A binder for this site on the bacterial Na+-translocating membrane potential-generating system MpsC domain-containing protein faces a mixed chemical problem. It must cover a surface rich in leucine, isoleucine and proline while accommodating charged side chains and backbone groups that need water or a polar partner.

Target sequence: MSIIPDFLLKRIYRKGSLRETAEGIAFDLKNILGPGIITGINFIIINDVVYQSPVIKIISSDFATIAEQINNENPLLVKLNQEITCLLDGAKGLQDGINKIIVELISRDVGKVQVTLTDTI

Starting antibody Fv: VH: QVQLQQSGPRLVRPSQTLSLTCAISGDSITNTDYSWSWIRQSPSRGLEWLGRTMYDSRFYNDYAVSVKSRITVNPDTSRNQFTLQLNSVTPEDTALYYCARLPLVPTPTHADYWGQGTLVTVSS VL: QSALTQPASVSGSPGQSITISCTGTSSYDIEYGLFTWYQQHPDKAPKVLLYYDNNRPSGVSSRFSGSKSGNTASLTISGLQAEDQADYHCSSNGMLSNPVFGGGTKLTVL

The two are predicted to dock like this:
């Protein structure tokens, strides 16, 4: 397991993007960290509510997938500067003020990666 | 103009600690856009990245797995420099050692400024 | 060596074009990596020729170019000149990984 400095991971988050939509809770990322091969997205936590892979949608201009479909045999391939929306299907309950997001994923090259993000609504 | 100036001993005995210093001019070790690395070169292994220090509100370090148990990179903001300490050296650590500046994002892909190099021999 | 293989040596005559290969273990390693090429003359530090696959720093001749195909990244030197005789190193990074270097290639200009 490789641990990457938190400040680098936080730079991918688009501040102000955390929102409730008709389809669920969404937030946006921009991959400024370099090209990557993602072999898993374990969970996303919003304010202590855990969302597992079947409800996590990963959307970009050139693909859309569900985290449950991401594995070693079917990795998520991300490019430098790629913009990604994470959509938690059916999720509700963002708070006024500070909200906390935890994302855990698996990179083929660096292993398990966990990042904690905050945003204010 | 950014310049990296190395100093340190060129002969180290086996089991001792290799220690090198890299002084930075024309940039700051606290520049959040860059990381500060040690890279070595030997005929048998070519170029090999060893470790780095980088700054965002505080210093973070990251080390190559091959040397992680023996290496420390120490930043010094007051002197605008960083050091390499490599413990318990063997003759396999004989190499030409460079310090280098690498962009921090995207992940360091190219060392744009290099120190002059220090050939360190590990021998009895 | 982690994942990048270079030929130990290549040679060419003045005026020719030559290509130095940098081969990974899979097309993912090449497609989903950012490549840097370095030139190193004897007793000198490496110098960046190309970064982010094919970007040339100011002052680097347009005779140097990079490409990627399949599981191989390539450096092409056109119009070979005597001063091109040097060692050439490829390196690659992916997301958050540290640089991995190839073994290096000695170019001889005959």
């Amino acid at each position: 397991m490789s641990i990457i400095p938190d400040f680098l991971l936080k730079r991918i988050y688009r501040k102000g993007s955390l929102r409730e939509t008709a389809e669920g809770i969404a937030f946006d990322l921009k991959n400024i960290l370099g090209p990557g091969i993602i072999t898993g997205i374990n969970f996303i936590i919003i304010n202590d509510v855990v969302y597992q892979s079947p409800v996590i949608k990963i959307i970009s201009s050139d693909f859309a997938t569900i985290a449950e479909q991401i594995n070693n045999e079917n990795p998520l391939l991300v490019k430098l500067n790629q913009e990604i929306t994470c959509l938690l299907d059916g999720a509700k309950g963002l708070q006024d003020g500070i909200n906390k997001i935890i994302v855990e994923l698996i990179s083929r090259d660096v292993g398990k990666v966990q990042v904690t993000l905050t945003d204010t609504i | 103009q950014v310049q990296l100036q190395q100093s340190g001993p060129r002969l180290v005995r086996p089991s001792q600690t290799l220690s090198l210093t890299c002084a930075i001019s024309g940039d700051s070790i606290t520049n959040t856009d860059y990381s500060w690395s040690w890279i070595r070169q030997s005929p048998s292994r070519g170029l090999e990245w060893l470790g780095r220090t980088m700054y965002d509100s505080r210093f973070y370090n990251d080390y190559a797995v091959s040397v992680k148990s023996r290496i420390t990179v120490n930043p010094d903001t007051s002197r605008n420099q960083f050091t390499l300490q490599l413990n318990s050296v063997t003759p396999e650590d004989t190499a030409l050692y460079y310090c280098a500046r690498l962009p921090l994002v995207p992940t360091p892909t190219h060392a744009d400024y290099w120190g002059q190099g220090t050939l360190v021999t590990v021998s009895s | 060596q982690s994942a990048l293989t270079q030929p130990a040596s290549v040679s060419g005559s003045p005026g020719q074009s030559i290509t130095i290969s940098c081969t990974g273990t899979s097309s993912y390693d090449i497609e989903y990596g950012l490549f840097t090429w370095y030139q190193q003359h004897p007793d000198k530090a490496p110098k960046v020729l190309l970064y982010y696959d094919n970007n040339r720093p100011s002052g680097v001749s347009s005779r140097f170019s990079g490409s990627k195909s399949g599981n191989t990244a390539s450096l092409t030197i056109s119009g070979l000149q005597a001063e091109d005789q040097a060692d050439y190193h490829c390196s690659s990074n992916g997301m958050l990984s540290n640089p991995v270097f190839g073994g290096g290639t000695k170019l001889t200009v005959l």

Every structure and binding outcome here comes from computation, not experiment. Residues are numbered sequentially along each chain, and each mutant is made from the running best, initially the starting Fv.

## Mutant 1

Light-chain Tyr28, in CDR-L1, lies against target Ile37, Pro75 and Leu77. What follows when p.Tyr28Phe removes its hydroxyl?

Prediction: The mutant scores about level with the running best, and tyrosine stays. Phenylalanine keeps only target Leu77, and light-chain Tyr32 loses target Ile37, suggesting that the lost contacts contribute little.

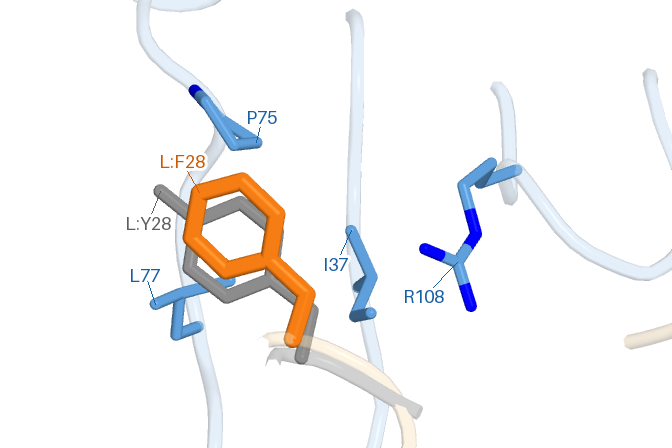
Light-chain p.Tyr28Phe, with the old side chain gray, the new one orange, and target Ile37, Pro75, Leu77 and Arg108 blue. Dashes in these pictures mark polar contacts in a single prediction; the description keeps to bonds found in a majority of the models.

## Mutant 2

Heavy-chain Asp56, in CDR-H2, touches target Phe7 and forms a salt bridge with target Arg11. How does the nonpolar replacement p.Asp56Leu fare?

Prediction: It scores far below the running best, so aspartate remains. The complex cannot be modelled reliably, leaving the new contacts unknown. Leucine is plausibly a poor neighbor for the charged arginine.

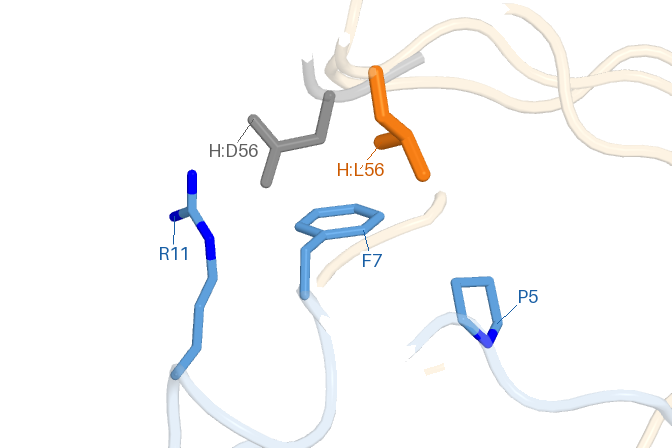
Heavy-chain p.Asp56Leu with target Pro5, Phe7 and Arg11.

## Mutant 3

Light-chain Ser97, in CDR-L3, only grazes target Val110. What does the added bulk of p.Ser97Ile do?

Prediction: The edit is computed to be roughly neutral and is set aside. Isoleucine reaches target Leu33, but light-chain Tyr32, Met95 and Leu96 lose target Ile37, Leu33 and Ile4, respectively. The gain and losses may cancel.

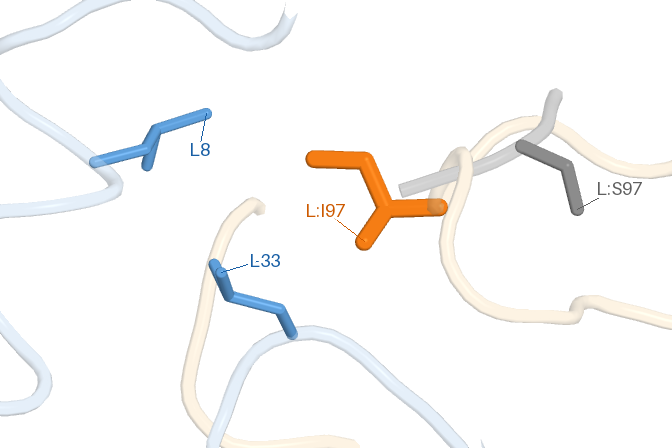
Light-chain p.Ser97Ile with target Leu8 and Leu33, the old binder overlaid on the new pose.

## Mutant 4

Light-chain Gly94, in CDR-L3, makes only glancing contact with target Leu33 and Pro35. What happens when p.Gly94Arg supplies a long, positive side chain?

Prediction: The edit is predicted to strengthen binding and enters the running best. Arginine lies against target Pro35, Ile37 and Asp109, forming a salt bridge with the last, while light-chain Leu96 gains target Val113. Arginine probably suits this spot because its hydrocarbon stem covers nonpolar surface while its tip pairs with the carboxylate.

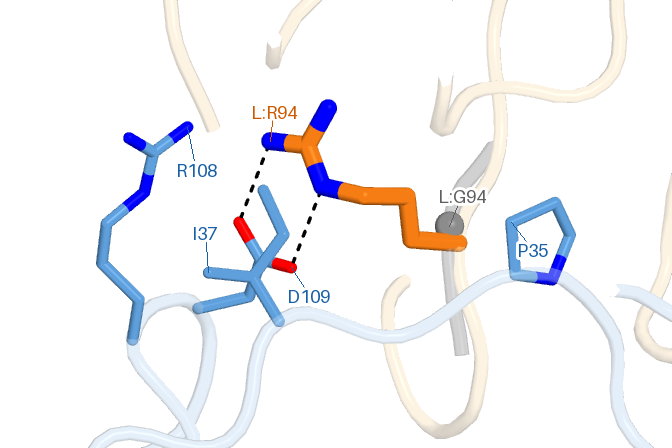
Light-chain p.Gly94Arg with target Pro35, Ile37, Arg108 and Asp109.

## Mutant 5

Light-chain Arg94 now spans target Pro35, Ile37 and Asp109. How does p.Arg94Lys, which preserves the charge, compare?

Prediction: Lysine is inferior by the score, and arginine stays. Lysine touches target Asp109 without a salt bridge and misses the other two residues. Light-chain Met95 also loses packing against target Pro35, although light-chain Tyr28 gains target Ile37. Arginine's reach and flat guanidinium group seem to matter beyond charge alone.

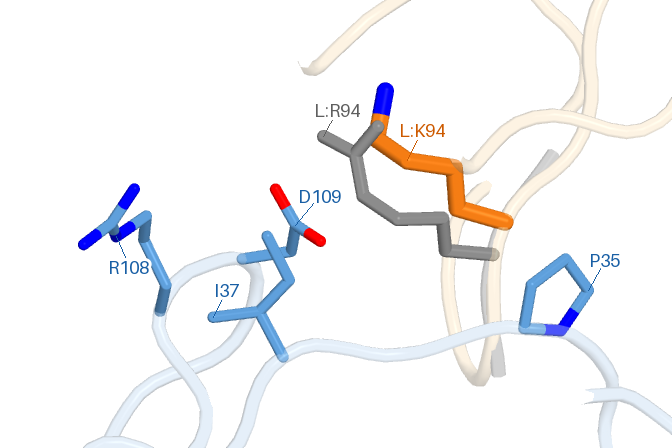
Light-chain p.Arg94Lys with target Pro35, Ile37, Arg108 and Asp109.

## Mutant 6

Light-chain Tyr32, in CDR-L1, covers target Pro35, Ile37, Leu77, Val78 and Lys79. What comes of trading its ring for an amide with p.Tyr32Asn?

Prediction: The score hardly moves, and tyrosine is retained. Asparagine keeps only target Ile37 and Leu77, and light-chain Tyr28 and Arg94 also shed contacts. The contacts do not explain this tolerance.

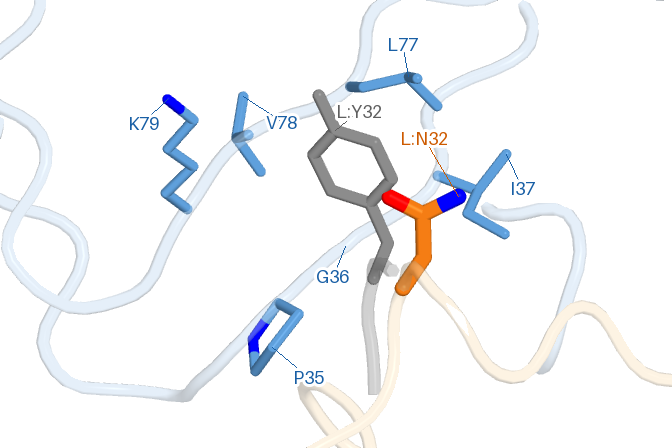
Light-chain p.Tyr32Asn with target Pro35, Gly36, Ile37, Leu77, Val78 and Lys79.

## Mutant 7

In the running best, heavy-chain Asp56 touches target Phe7 but is modelled without its earlier salt bridge. How does a large aromatic group, from p.Asp56Trp, perform?

Prediction: The edit is computed to be unfavorable and is dropped. Tryptophan still touches target Phe7 but finds no new partner. As with leucine, removing negative charge near target Arg11 may be the cost.

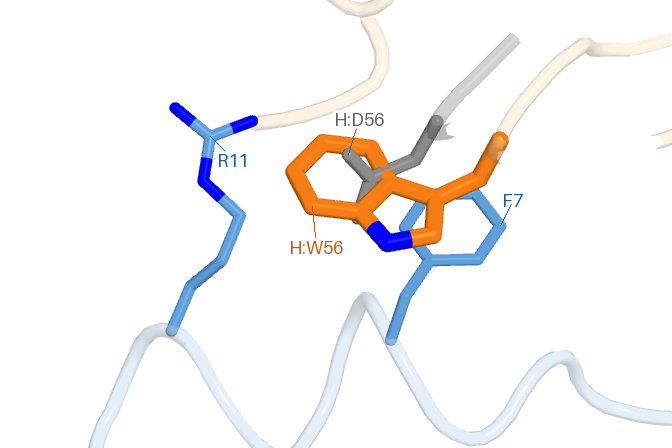
Heavy-chain p.Asp56Trp with target Phe7 and Arg11.

## Mutant 8

Heavy-chain Val105, in CDR-H3, rests against target Arg11 and Ile32. What if p.Val105Thr swaps a methyl for a hydroxyl?

Prediction: The two designs score about alike, so valine stays. Threonine keeps target Ile32 and loses target Arg11. Its similar branched shape may be enough here.

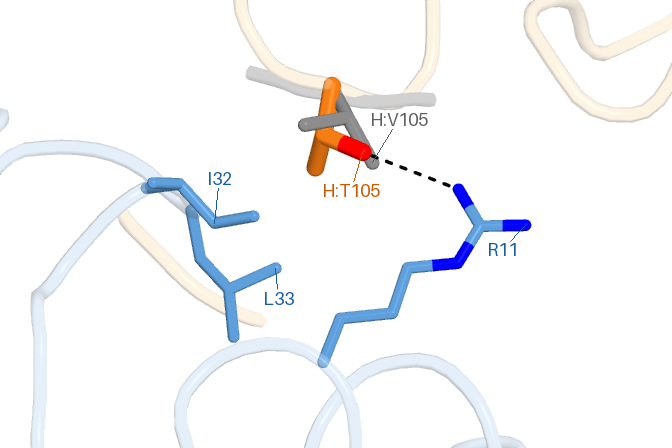
Heavy-chain p.Val105Thr with target Arg11, Ile32 and Leu33.

## Mutant 9

Light-chain Leu34, in CDR-L1, contacts target Pro35 and Leu80. What is the effect of introducing a charge with p.Leu34Lys?

Prediction: This edit is predicted to weaken binding and is not kept. Lysine makes no lasting target contact. Heavy-chain Val105 and Thr107 gain contacts with target Leu33, but light-chain Tyr28 loses target Pro75 and Leu77. The nonpolar patch that leucine covers probably cannot repay stripping water from a charged amine.

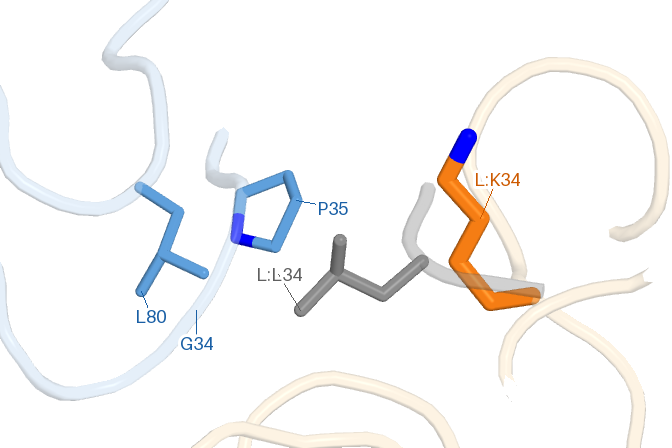
Light-chain p.Leu34Lys with target Gly34, Pro35 and Leu80.

## Mutant 10

Heavy-chain Asp56 still sits against target Phe7. What does lengthening it by one methylene, through p.Asp56Glu, do?

Prediction: Computed binding is essentially unchanged, and aspartate remains. Glutamate keeps target Phe7 and forms a salt bridge with target Arg11. Both acids outrank leucine and tryptophan, suggesting that negative charge matters more than one particular bridge geometry.

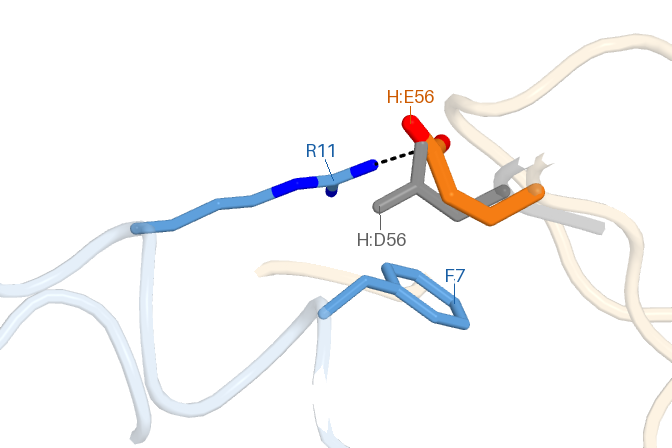
Heavy-chain p.Asp56Glu with target Phe7 and Arg11.

## Mutant 11

Heavy-chain Pro106, in CDR-H3, meets target Leu80. How does the interface respond to p.Pro106His?

Prediction: The mutant scores below the running best, which keeps proline. Histidine contacts target Ile32 instead. Light-chain Tyr52 picks up target Leu80, but light-chain Tyr32 loses target Pro35 and Val78. Proline's restricted backbone may hold the loop in a shape that fits the site.

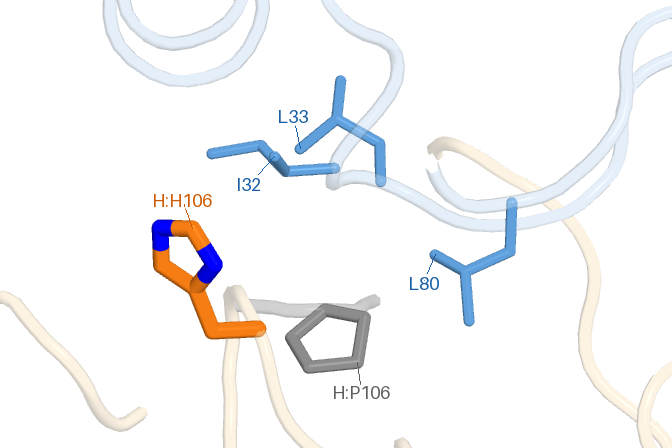
Heavy-chain p.Pro106His with target Ile32, Leu33 and Leu80.

## Mutant 12

Heavy-chain His110, in CDR-H3, has no persistent contact with the target. What should be expected of p.His110Leu?

Prediction: Superior by the score, this mutant becomes the running best. Leucine also stays off the target. Heavy-chain Pro106 gains target Leu33 and light-chain Leu96 gains target Leu8, while heavy-chain Val105 loses target Arg11. The benefit is probably indirect, perhaps through altered loop packing.

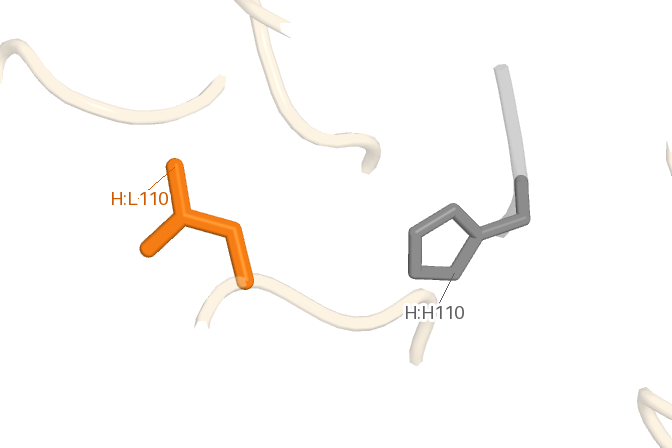
Heavy-chain p.His110Leu, the old binder overlaid on the new pose, with no target residue near enough to draw.

## Mutant 13

Neighboring heavy-chain Thr109 likewise lacks a stable target contact. What does p.Thr109Asn bring?

Prediction: The edit is computed to be about neutral, and threonine stays. Asparagine does not engage the target either, so this polar exchange appears to leave the interface undisturbed.

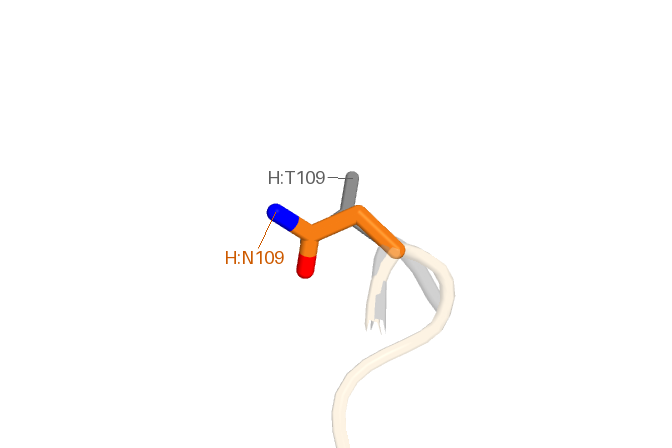
Heavy-chain p.Thr109Asn, with no target residue near enough to draw.

## Mutant 14

Light-chain Met95, in CDR-L3, runs along target Leu33, Gly34, Pro35 and Gly36, making a backbone-to-backbone hydrogen bond with that proline. How does p.Met95Phe compare?

Prediction: It roughly ties with the running best, so methionine remains. Phenylalanine contacts target Leu9, Leu33, Gly36 and Ile38 and preserves the hydrogen bond. Either hydrophobic side chain seems adequate with the backbone pairing intact.

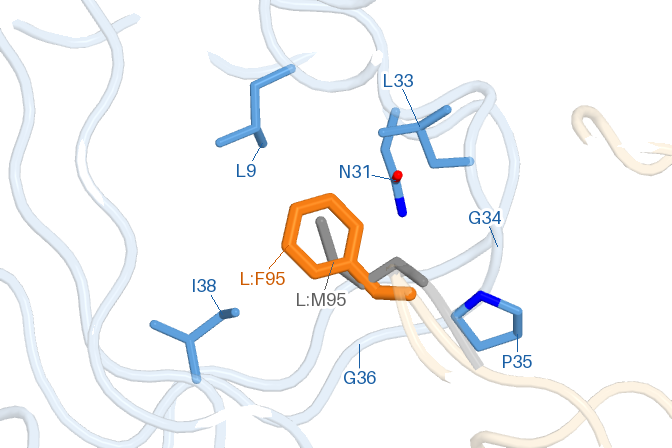
Light-chain p.Met95Phe with target Leu9, Asn31, Leu33, Gly34, Pro35, Gly36 and Ile38.

## Mutant 15

Light-chain Phe35, in CDR-L1, does not consistently touch the target. What happens when p.Phe35Val shrinks it?

Prediction: The edit is computed to be favorable and is carried forward. Valine makes no lasting target contact either. Light-chain Ser27 gains a backbone hydrogen bond to target Arg108, light-chain Ser97 reaches target Asp109, and heavy-chain Val105 regains target Arg11, although light-chain Tyr28 and Tyr32 lose some packing. The smaller residue may let the loops settle differently.

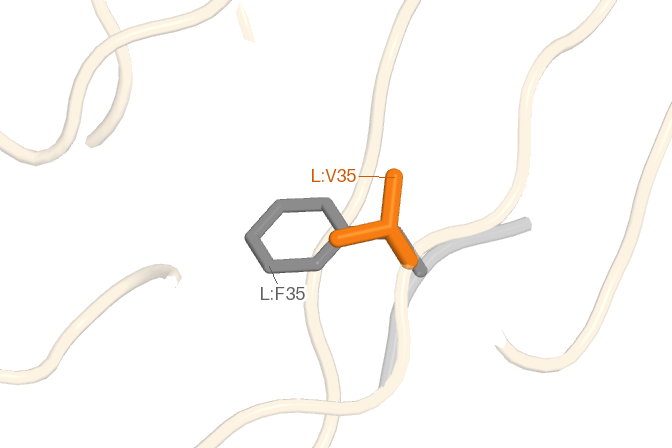
Light-chain p.Phe35Val, with no target residue near enough to draw.

## Mutant 16

Light-chain Tyr32 now rests on target Pro35, Leu77 and Val78. How does the smaller, polar ring of p.Tyr32His fare?

Prediction: Predicted binding stays about the same, and tyrosine is kept. Histidine adds target Gly36, Ile37 and Lys79 and hydrogen-bonds to the backbone of target Gly36 and Val78. Light-chain Asp29 loses its salt bridge with target Arg108, and heavy-chain Val105 leaves target Arg11, possibly offsetting those gains.

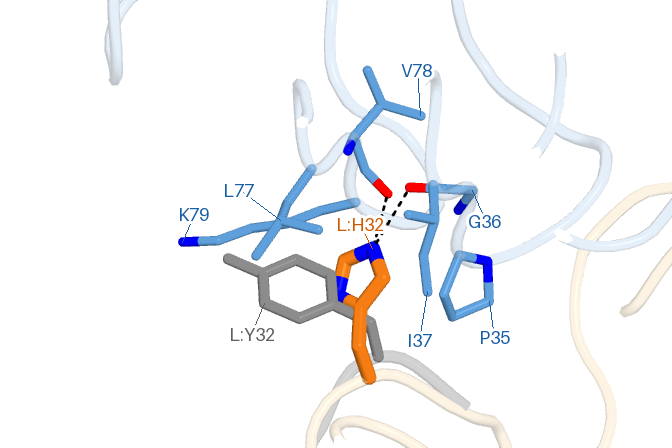
Light-chain p.Tyr32His with target Pro35, Gly36, Ile37, Leu77, Val78 and Lys79.

## Mutant 17

Heavy-chain Pro106 now contacts target Leu33 and Leu80. What results from p.Pro106Leu, which keeps the position nonpolar?

Prediction: The edit is predicted to weaken binding, so proline stays. Leucine retains only target Leu33, and light-chain Ser27 and Asp29 lose their polar links to target Arg108, though a like-charge approach between that residue and light-chain Arg94 also disappears. Since histidine and leucine both fall short, proline's shape probably counts for more than hydrophobicity alone.

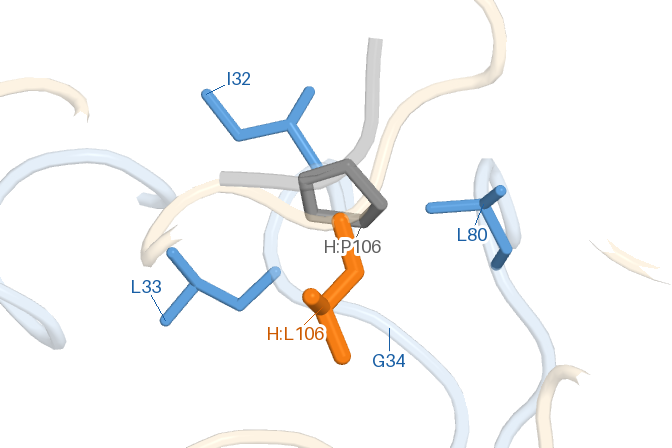
Heavy-chain p.Pro106Leu with target Ile32, Leu33, Gly34 and Leu80.

## What the predictions favor

The overall best combines light-chain p.Phe35Val/p.Gly94Arg with heavy-chain p.His110Leu. It scores far above the start, and its interface is predicted with confidence.

Final Fv: VH: QVQLQQSGPRLVRPSQTLSLTCAISGDSITNTDYSWSWIRQSPSRGLEWLGRTMYDSRFYNDYAVSVKSRITVNPDTSRNQFTLQLNSVTPEDTALYYCARLPLVPTPTLADYWGQGTLVTVSS VL: QSALTQPASVSGSPGQSITISCTGTSSYDIEYGLVTWYQQHPDKAPKVLLYYDNNRPSGVSSRFSGSKSGNTASLTISGLQAEDQADYHCSSNRMLSNPVFGGGTKLTVL

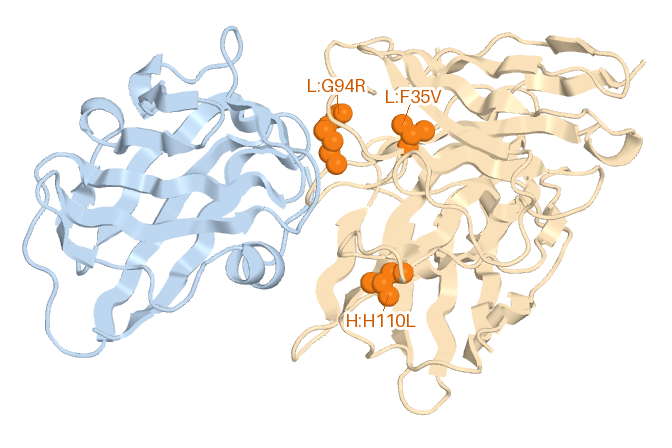
The whole final complex, with the target pale blue, the binder pale orange, and side chains that differ from the start as orange spheres.

The predictions favor nonpolar cover for target Leu33, Pro35 and Leu80, supplied by proline at heavy-chain 106, leucine at light-chain 34, and methionine or phenylalanine at light-chain 95 with its backbone hydrogen bond. Heavy-chain Met54, Tyr60 and Leu104 and light-chain Leu96 cover the target's hydrophobic N-terminal stretch, though no mutant tests them.

Around this core, they favor matched charges: arginine at light-chain 94 for target Asp109, and an acid at heavy-chain 56 near target Arg11. Away from direct contact, they prefer leucine at heavy-chain 110 and valine at light-chain 35 to the original ring-bearing residues. Light-chain 28, 32 and 97 and heavy-chain 105 and 109 tolerate the replacements tried, and extra contacts alone do not ensure a higher score. The changes to avoid are a hydrophobic residue at heavy-chain 56, lysine at light-chain 34 or 94, and loss of the proline at heavy-chain 106.